# Sequence changes in a nanobody against a carboxypeptidase regulatory-like domain

## The two sequences and the site

The target is a carboxypeptidase regulatory-like domain-containing protein from *Bythopirellula*; the chain shown may be one domain of it. The binder is a nanobody.

Target sequence: MVAAILTASCGGCGSSDRSVVTGHVIRADGSPLALARVIAVSSDGDKTAYASTDTDGSYEITLGSEARGIPPGTYSVYLIEDRGVEEGKMKRTIAKKYTDPNTSGLSIDVVAGESKVFDITTDPP

Starting binder sequence: QVQLQESGGGLVQAGGSLRLSCAASGNTFRFYTIGWYRQAPGKEREFVAAISPSGRIKYADSVKGRFTISRDNAKNTVYLQMNSLKPEDTAVYYCASLDNDYWGQGTQVTVSS

In silico complex, binder last:
Amino acid sequence: MVAAILTASCGGCGSSDRSVVTGHVIRADGSPLALARVIAVSSDGDKTAYASTDTDGSYEITLGSEARGIPPGTYSVYLIEDRGVEEGKMKRTIAKKYTDPNTSGLSIDVVAGESKVFDITTDPP
Amino acid sequence: QVQLQESGGGLVQAGGSLRLSCAASGNTFRFYTIGWYRQAPGKEREFVAAISPSGRIKYADSVKGRFTISRDNAKNTVYLQMNSLKPEDTAVYYCASLDNDYWGQGTQVTVSS
């Protein structure tokens, strides 16, 4: 006899398919990376989620301004500093590899209903 | 990857105005620091202006008070409003994403005396 396992469709729990992703970004010397963007791009390229880091390096990634959390999936993560320009060049305090999702070496797997803490320690320039 | 395209160059008399546009493809343009650079014949390329995602702005001293950089993230575009143009502003103007070194093809600005 085959036991039928019916997964009840939850028509009213679509809002819980997102997961909160938070963390801190710090430099190799332990100082927080403030005023940076943490950017997560879904593996299919369809979704871009982001956060700005606070003065202690903390962040919470969202797809936009209204809803907390991001959909499940695998995301490539990269970092963009907002440090200004000196002598016509970007001021960097972390390695350039972090500026491109294909070179950053950072990724997260987001699972529905599971909050995630993703702490990042960066290499120097 | 971002692709950048400048527009708005042309010929203008000294004292006149032009507005350059730097349009980008891709969905991550709003996260980058965008700069304008210029290169006159026989000279090195020089910095003109930059604007960060948070709106931090830097100008070269030679253009302060005459040029204004702005961005419209909904249109994936950065603008350079150039007022009180001088013959020494004649150059090819390039926009660039400074974070990851992507450059446009350039647009010619010619200021006649």

Nanobody residues are numbered sequentially along the chain, not by an antibody scheme. No experimental measurements are used here: the structures and the effects on binding are all computational predictions.

The modelled site on the target is mixed. Ile39, Thr48 and Tyr50 form one patch on its strands, and Tyr78 and Ile80 lie on another strand. Val85, Gly88 and Met90 offer a largely non-polar loop surface. Charge comes from acidic Glu81 and Asp82 and from basic Arg37, Arg92 and Lys96.

In the starting model, the binder's Phe31 (CDR1) covers the Ile39, Thr48 and Tyr50 patch. Its Leu98 (CDR3) sits on Val85 and Met90, as framework Phe47 does on Val85 and Gly88. Arg56 (CDR2) pairs with Asp82, and Asp101 (CDR3) with Lys96. Each step below is compared with the parent sequence, the best design up to that point.

## Step 1: Arg30→Glu

Replacing Arg30 in CDR1 with glutamate leaves predicted affinity about level, and the parent sequence stays as it is. The change reverses a charge, but both side chains only graze the target's Tyr50. That residue is uncharged, which may be why the reversal matters little. Elsewhere, the binder loses Asn27's hydrogen bond to Thr48 and Leu98's contact with Val85.

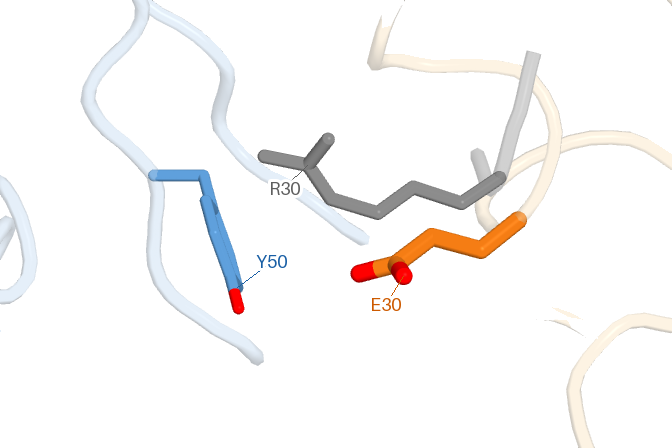
Arg30→Glu in close-up, with the old side chain in gray, the new one in orange and the target's Tyr50 in blue. The close-ups each come from a single predicted structure, whose polar contacts are dashed; the description keeps to bonds found in a majority of the models.

## Step 2: Pro53→Gly

With glycine in place of Pro53 in CDR2, predicted affinity is higher, and Gly53 joins the parent sequence. The proline has only slight contact with the target's Arg37 and Asp82, whereas the glycine's backbone hydrogen-bonds to Asp82. Glycine is smaller and more flexible, which probably lets the loop settle better here. The gain comes even though Arg56 loses its salt bridge with Asp82 and Tyr32 its hydrogen bond to Tyr78.

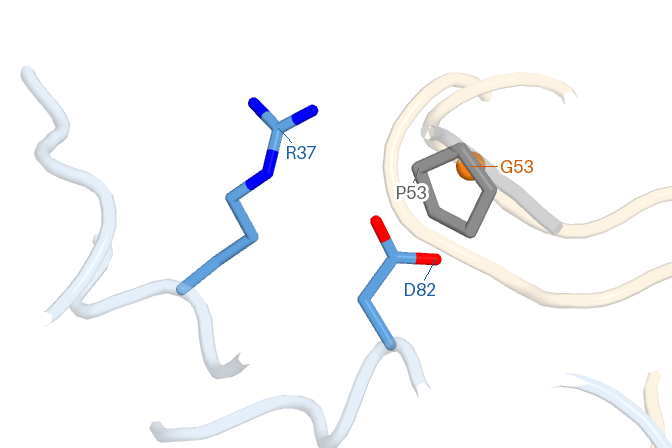
Pro53→Gly in close-up, with the target's Arg37 and Asp82.

## Step 3: Asn100→Arg

Arginine at position 100 in CDR3 brings no real shift in predicted affinity, so Asn100 stays. This is despite new contacts: a salt bridge with the target's Asp100, a hydrogen bond to Thr99 and a backbone hydrogen bond to Lys96. The added positive charge also lies near the target's own Arg92 and Lys96, and that repulsion may offset the gains. Gly53 loses its hydrogen bond to Asp82 as well.

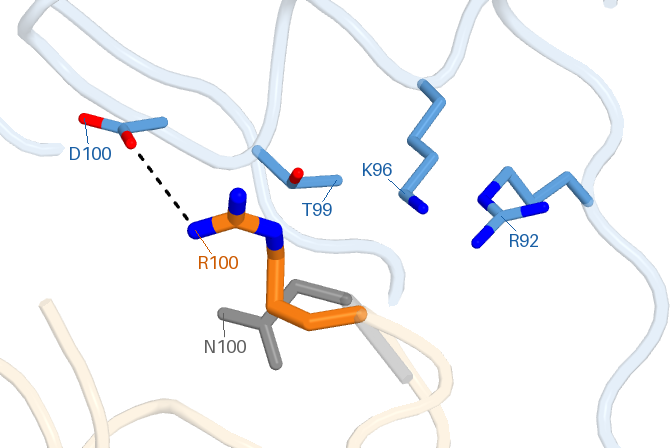
Asn100→Arg in close-up, with the target's Arg92, Lys96, Thr99 and Asp100.

## Step 4: Arg56→Asn and Asp99→Asn

These two changes, in CDR2 and CDR3, together leave the design about as likely to bind, by the model, and neither is kept. Asn56 has no steady contact, where Arg56 hydrogen-bonds to the backbone of the target's Asp82 and lies against Arg83. Asn99 keeps its predecessor's contacts with Ile80, Met90 and Arg92, and adds a hydrogen bond to the backbone of Glu81. Loss at one position may balance gain at the other, but the pair does not separate them.

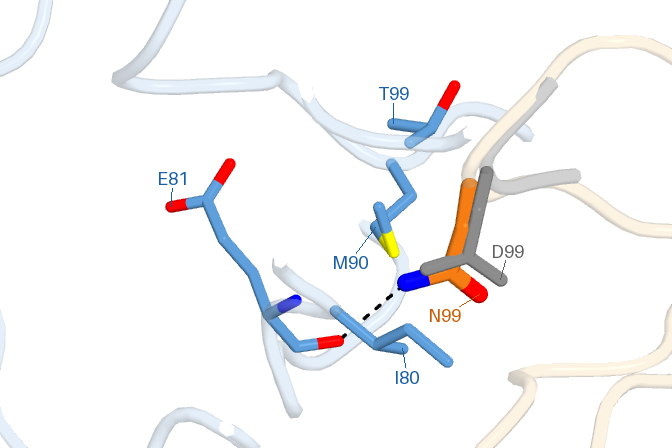
Asp99→Asn in close-up, with the target's Ile80, Glu81, Met90 and Thr99.

## Step 5: Tyr32→Phe

Phenylalanine at position 32 in CDR1 scarcely moves the predicted affinity, and Tyr32 remains in the parent sequence. The change removes a hydroxyl group, and with it a hydrogen bond to the backbone of the target's Thr99. The aromatic ring still rests on Ile80. That shared contact may be the larger part of what this residue contributes.

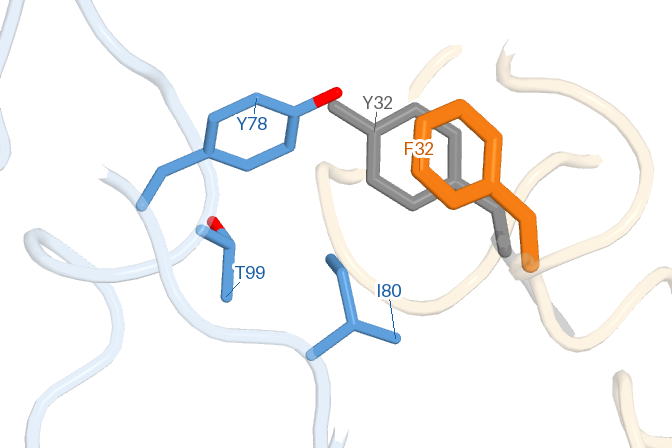
Tyr32→Phe in close-up, with the target's Tyr78, Ile80 and Thr99.

## Step 6: Phe31→Val and Arg56→Tyr

Made together, these changes in CDR1 and CDR2 give a design that is less likely to bind, by the model, and both are dropped. Phe31 spans the target's Arg37, Ile39, Thr48 and Tyr50. The smaller valine keeps Ile39 and Tyr50, reaches Ile80, and loses the other two. Tyr56 merely brushes Asp82, without Arg56's hydrogen bond. Lost aromatic surface at position 31 is a plausible cause, but the step cannot say which change does the harm.

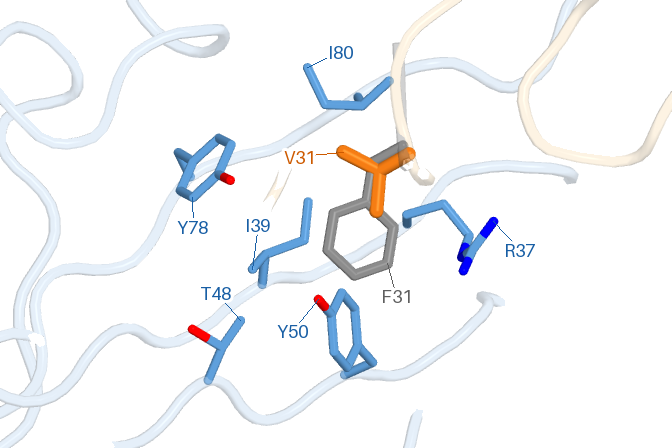
Phe31→Val in close-up, with the target's Arg37, Ile39, Thr48, Tyr50, Tyr78 and Ile80.

## Step 7: Tyr32→Trp and Asp101→Tyr

Predicted affinity is lower with this pair, in CDR1 and CDR3, and the parent sequence is unchanged. Trp32 stays on the target's Ile80 but loses the hydrogen bond to Thr99, a loss that Phe32 tolerates. Tyr101 lies against Lys96, where Asp101 makes only light contact with Lys96 and Arg92. Giving up a negative charge beside two basic residues may contribute, though tryptophan's extra bulk could equally be at fault.

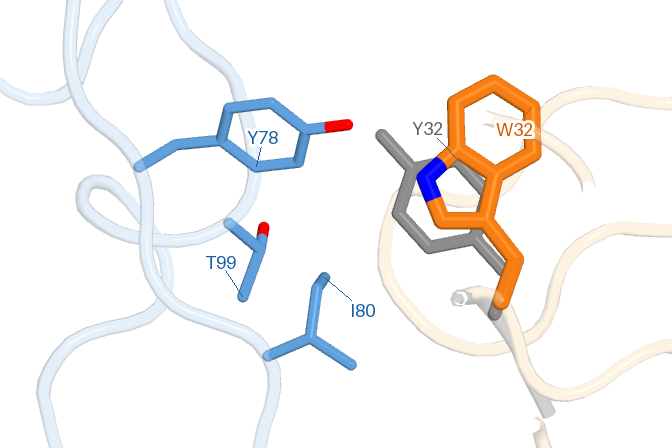
Tyr32→Trp in close-up, with the target's Tyr78, Ile80 and Thr99.

## Step 8: Thr33→Asn

Asparagine at position 33 in CDR1 performs about as well as threonine in the prediction, and Thr33 is retained. Asn33 still touches the target's Met90 and gains a hydrogen bond to the backbone of Glu81. Against that, two backbone hydrogen bonds disappear, from Gly53 to Asp82 and from Asp99 to Arg92. These exchanges may cancel out.

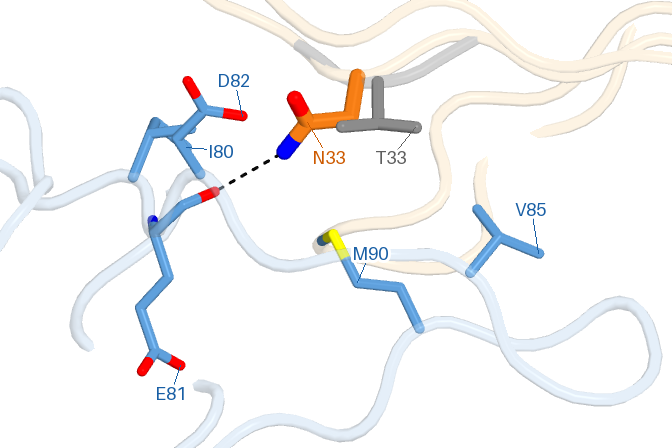
Thr33→Asn in close-up, with the target's Ile80, Glu81, Asp82, Val85 and Met90.

## Step 9: Phe31→Tyr and Tyr102→Pro

This pair, in CDR1 and CDR3, makes predicted affinity far lower, and neither change is carried forward. The whole modelled binding position shifts. Tyr31 loses Ile39 and Thr48, Pro102 has no steady contact, and Tyr37 no longer hydrogen-bonds to the backbone of the target's Gly88. Proline's rigidity could disturb CDR3, but the two effects cannot be told apart here.

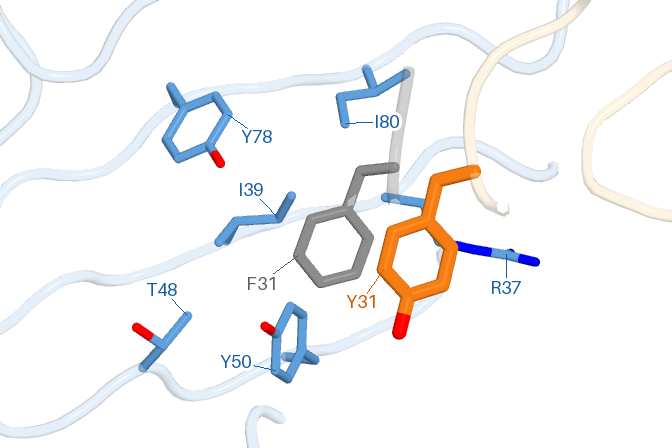
Phe31→Tyr in close-up, with the target's Arg37, Ile39, Thr48, Tyr50, Tyr78 and Ile80.

## Step 10: Thr33→Ile

Isoleucine at position 33 is far less likely to bind, by the model, so threonine stays. Ile33 keeps the contact with the target's Met90, and the only other recorded loss is Lys58's contact with Val85. The contacts therefore explain little. Since polar asparagine is tolerated here, a likely factor is the loss of polarity close to Glu81 and Asp82.

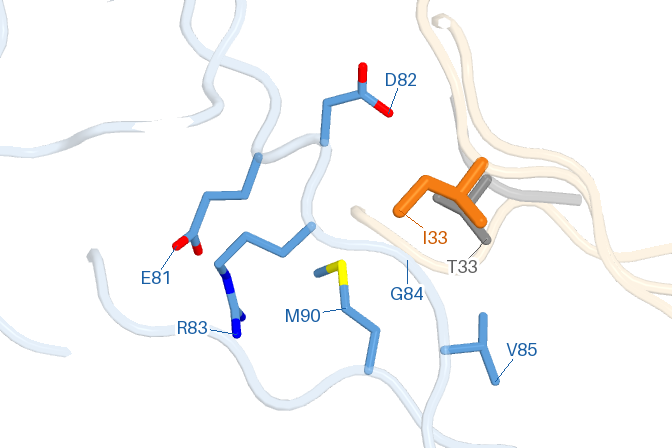
Thr33→Ile in close-up, with the target's Glu81, Asp82, Arg83, Gly84, Val85 and Met90.

## Step 11: Arg56→Phe

Phenylalanine at position 56 in CDR2 lowers predicted affinity, and Arg56 remains. The hydrogen bond to the backbone of the target's Asp82 goes, as does the contact with Arg83. New hydrogen bonds from CDR3 do not make up for this. An aromatic, non-polar side chain probably suits the surroundings of charged Asp82 and Arg83 poorly.

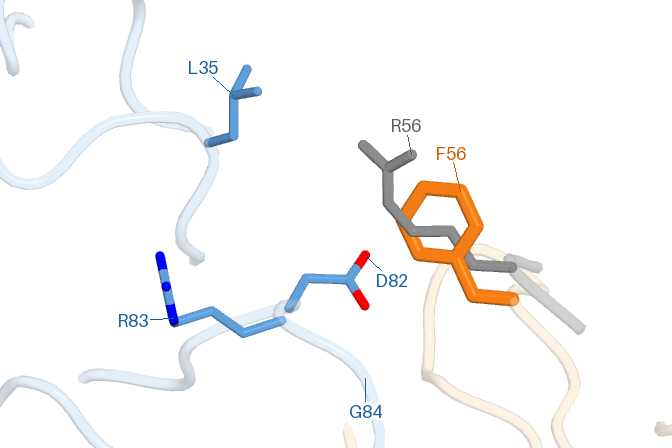
Arg56→Phe in close-up, with the target's Leu35, Asp82, Arg83 and Gly84.

## Step 12: Phe29→Val

Valine at position 29 in CDR1 gives higher predicted affinity, and the parent sequence now carries both Gly53 and Val29. Neither side chain steadily touches the target, so any effect must be indirect. Arg56 regains its salt bridge with Asp82, and Leu98 its contact with Val85, while Ser52 loses a hydrogen bond to Asp82. Valine's smaller size may let CDR1 settle differently, but the contacts do not establish this.

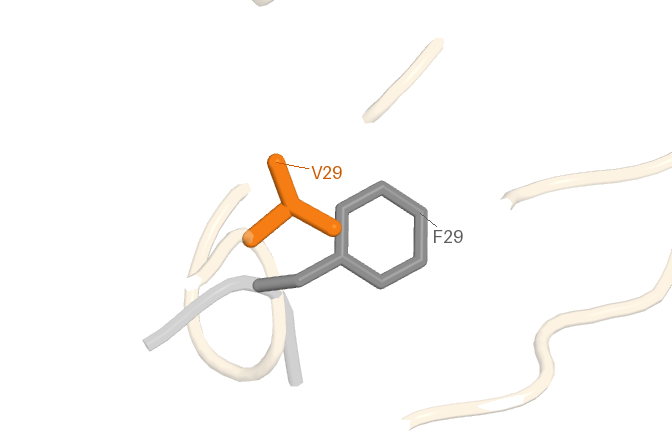
Phe29→Val in close-up, with no target residue near enough to be drawn.

## Step 13: Leu98→Phe

With phenylalanine at position 98 in CDR3, predicted affinity is far lower, and Leu98 stays. Leucine touches both Val85 and Met90 of the target; the larger phenylalanine keeps only Met90. Thr33 also loses Met90, and Tyr37 its hydrogen bond to the backbone of Gly88. The extra bulk probably fits badly here.

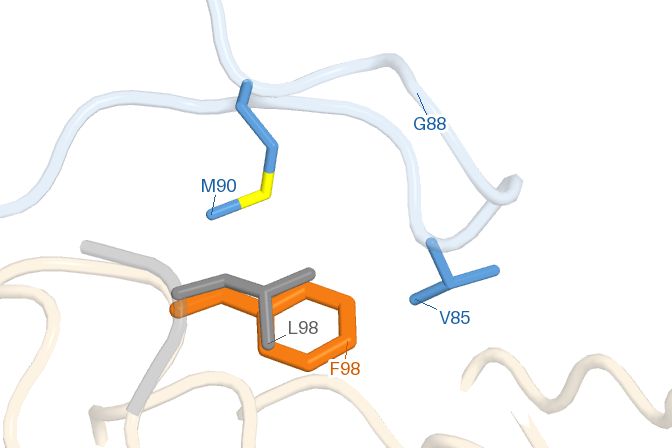
Leu98→Phe in close-up, with the target's Val85, Gly88 and Met90.

## Step 14: Asp101→Ile

Isoleucine in place of Asp101 in CDR3 sharply reduces predicted affinity, and the aspartate is kept. Asp101 forms a salt bridge with the target's Arg92, whereas Ile101 makes no steady contact. Neighboring Asn100 also loses its contacts with Lys96 and Thr99. Losing a negative charge beside basic residues is the likely reason.

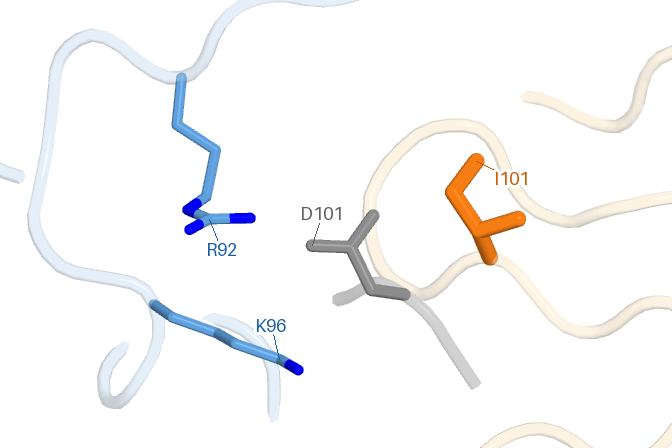
Asp101→Ile in close-up, with the target's Arg92 and Lys96.

## Step 15: Phe31→Tyr

Tested alone, tyrosine at position 31 is less likely to bind, by the model, and Phe31 remains. Tyr31 keeps Ile39, Thr48 and Tyr50 of the target but loses Arg37, and Arg30 loses its hydrogen bond to Tyr50. The added hydroxyl group probably sits poorly against this partly non-polar patch. Tyrosine therefore looks unfavorable even without Pro102, although the parent sequence differs from that of step 9.

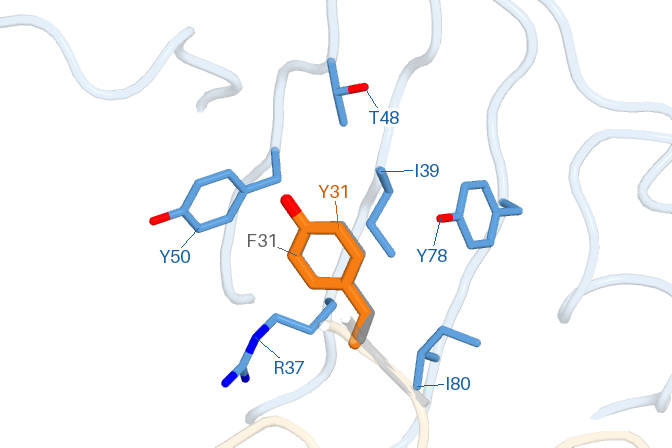
Phe31→Tyr in close-up, with the target's Arg37, Ile39, Thr48, Tyr50, Tyr78 and Ile80.

## Step 16: Gly53→Pro

Restoring proline at position 53 lowers predicted affinity, and Gly53 stays. Pro53 actually touches more of the target, lying against Arg37 and Asp82. Meanwhile Tyr32 loses its hydrogen bond to the backbone of Thr99, and Asn100 its contact with Lys96. Proline's rigidity is again the probable drawback.

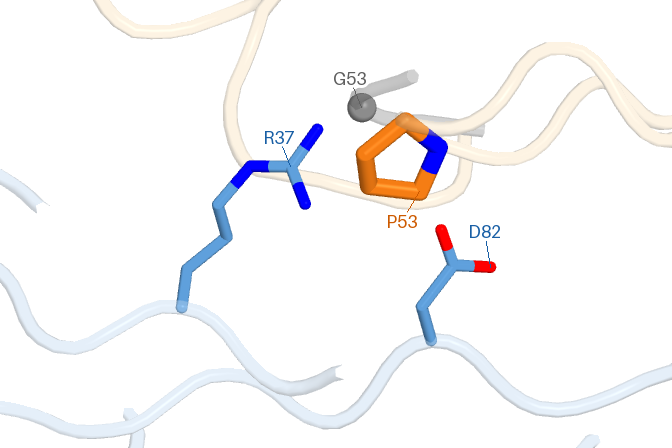
Gly53→Pro in close-up, with the target's Arg37 and Asp82.

## Step 17: Arg56→Asn and Asp99→Asn

On the parent sequence with Val29, this pair raises predicted affinity, and both changes are adopted. Asn56 gives up Arg56's hydrogen bond and salt bridge with the target's Asp82, though Ser52 gains a hydrogen bond there. Asn99 keeps its contacts with Ile80, Met90 and Arg92 and adds the hydrogen bond to the backbone of Glu81. Removing a negative charge near acidic Glu81 may help. The contacts do not show why the pair does better here than in step 4, nor which change matters more.

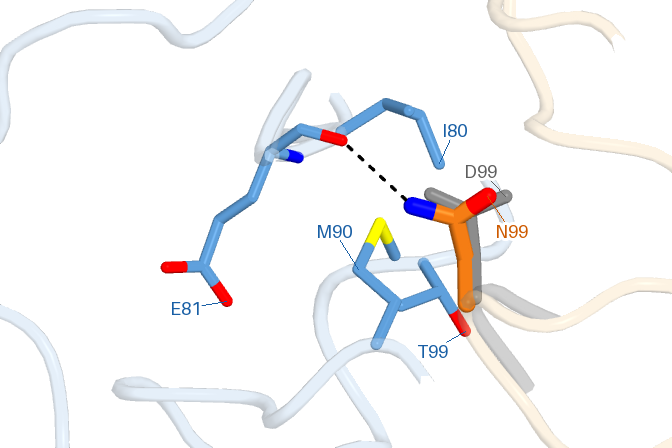
Asp99→Asn in close-up, with the target's Ile80, Glu81, Met90 and Thr99.

## The final design

The best design carries Val29, Gly53, Asn56 and Asn99, and its predicted affinity is far higher than that of the starting sequence.

Final binder sequence: QVQLQESGGGLVQAGGSLRLSCAASGNTVRFYTIGWYRQAPGKEREFVAAISGSGNIKYADSVKGRFTISRDNAKNTVYLQMNSLKPEDTAVYYCASLNNDYWGQGTQVTVSS

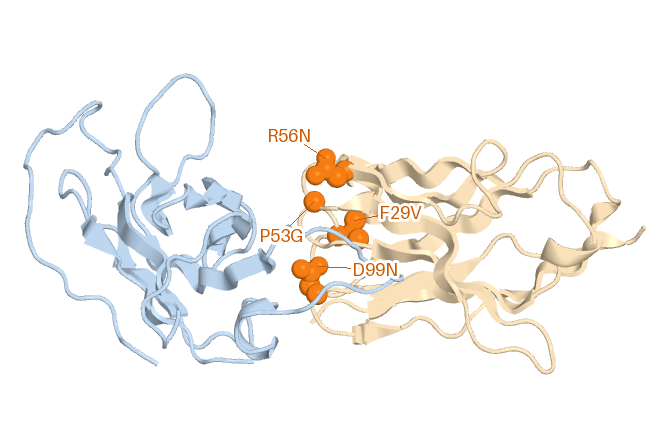
The whole final complex, with the target in pale blue, the binder in pale orange and the side chains that differ from the start as orange spheres.

## What this target wants from a binder

The predictions favor an aromatic, non-polar side chain at position 31, against the target's Ile39, Thr48 and Tyr50. Phenylalanine outranks tyrosine there, and valine does poorly in a paired change. Position 98 favors leucine, which reaches Val85 and Met90 without phenylalanine's bulk. At position 101, a negative charge suits basic Arg92 and Lys96.

Position 32 needs an aromatic ring over Ile80 more than it needs a hydroxyl group; tryptophan is doubtful, having been tried only in a pair. Position 33 favors a small or polar side chain, not isoleucine. Position 53 favors glycine over proline in both directions tested. Position 99 accepts asparagine, and position 56 does not require arginine, but those two changes were only ever made together. Aromatic residues at 56 are best avoided, with phenylalanine the clearer case. Valine at 29 helps without touching the target, a reminder that residues outside the contact surface can matter too.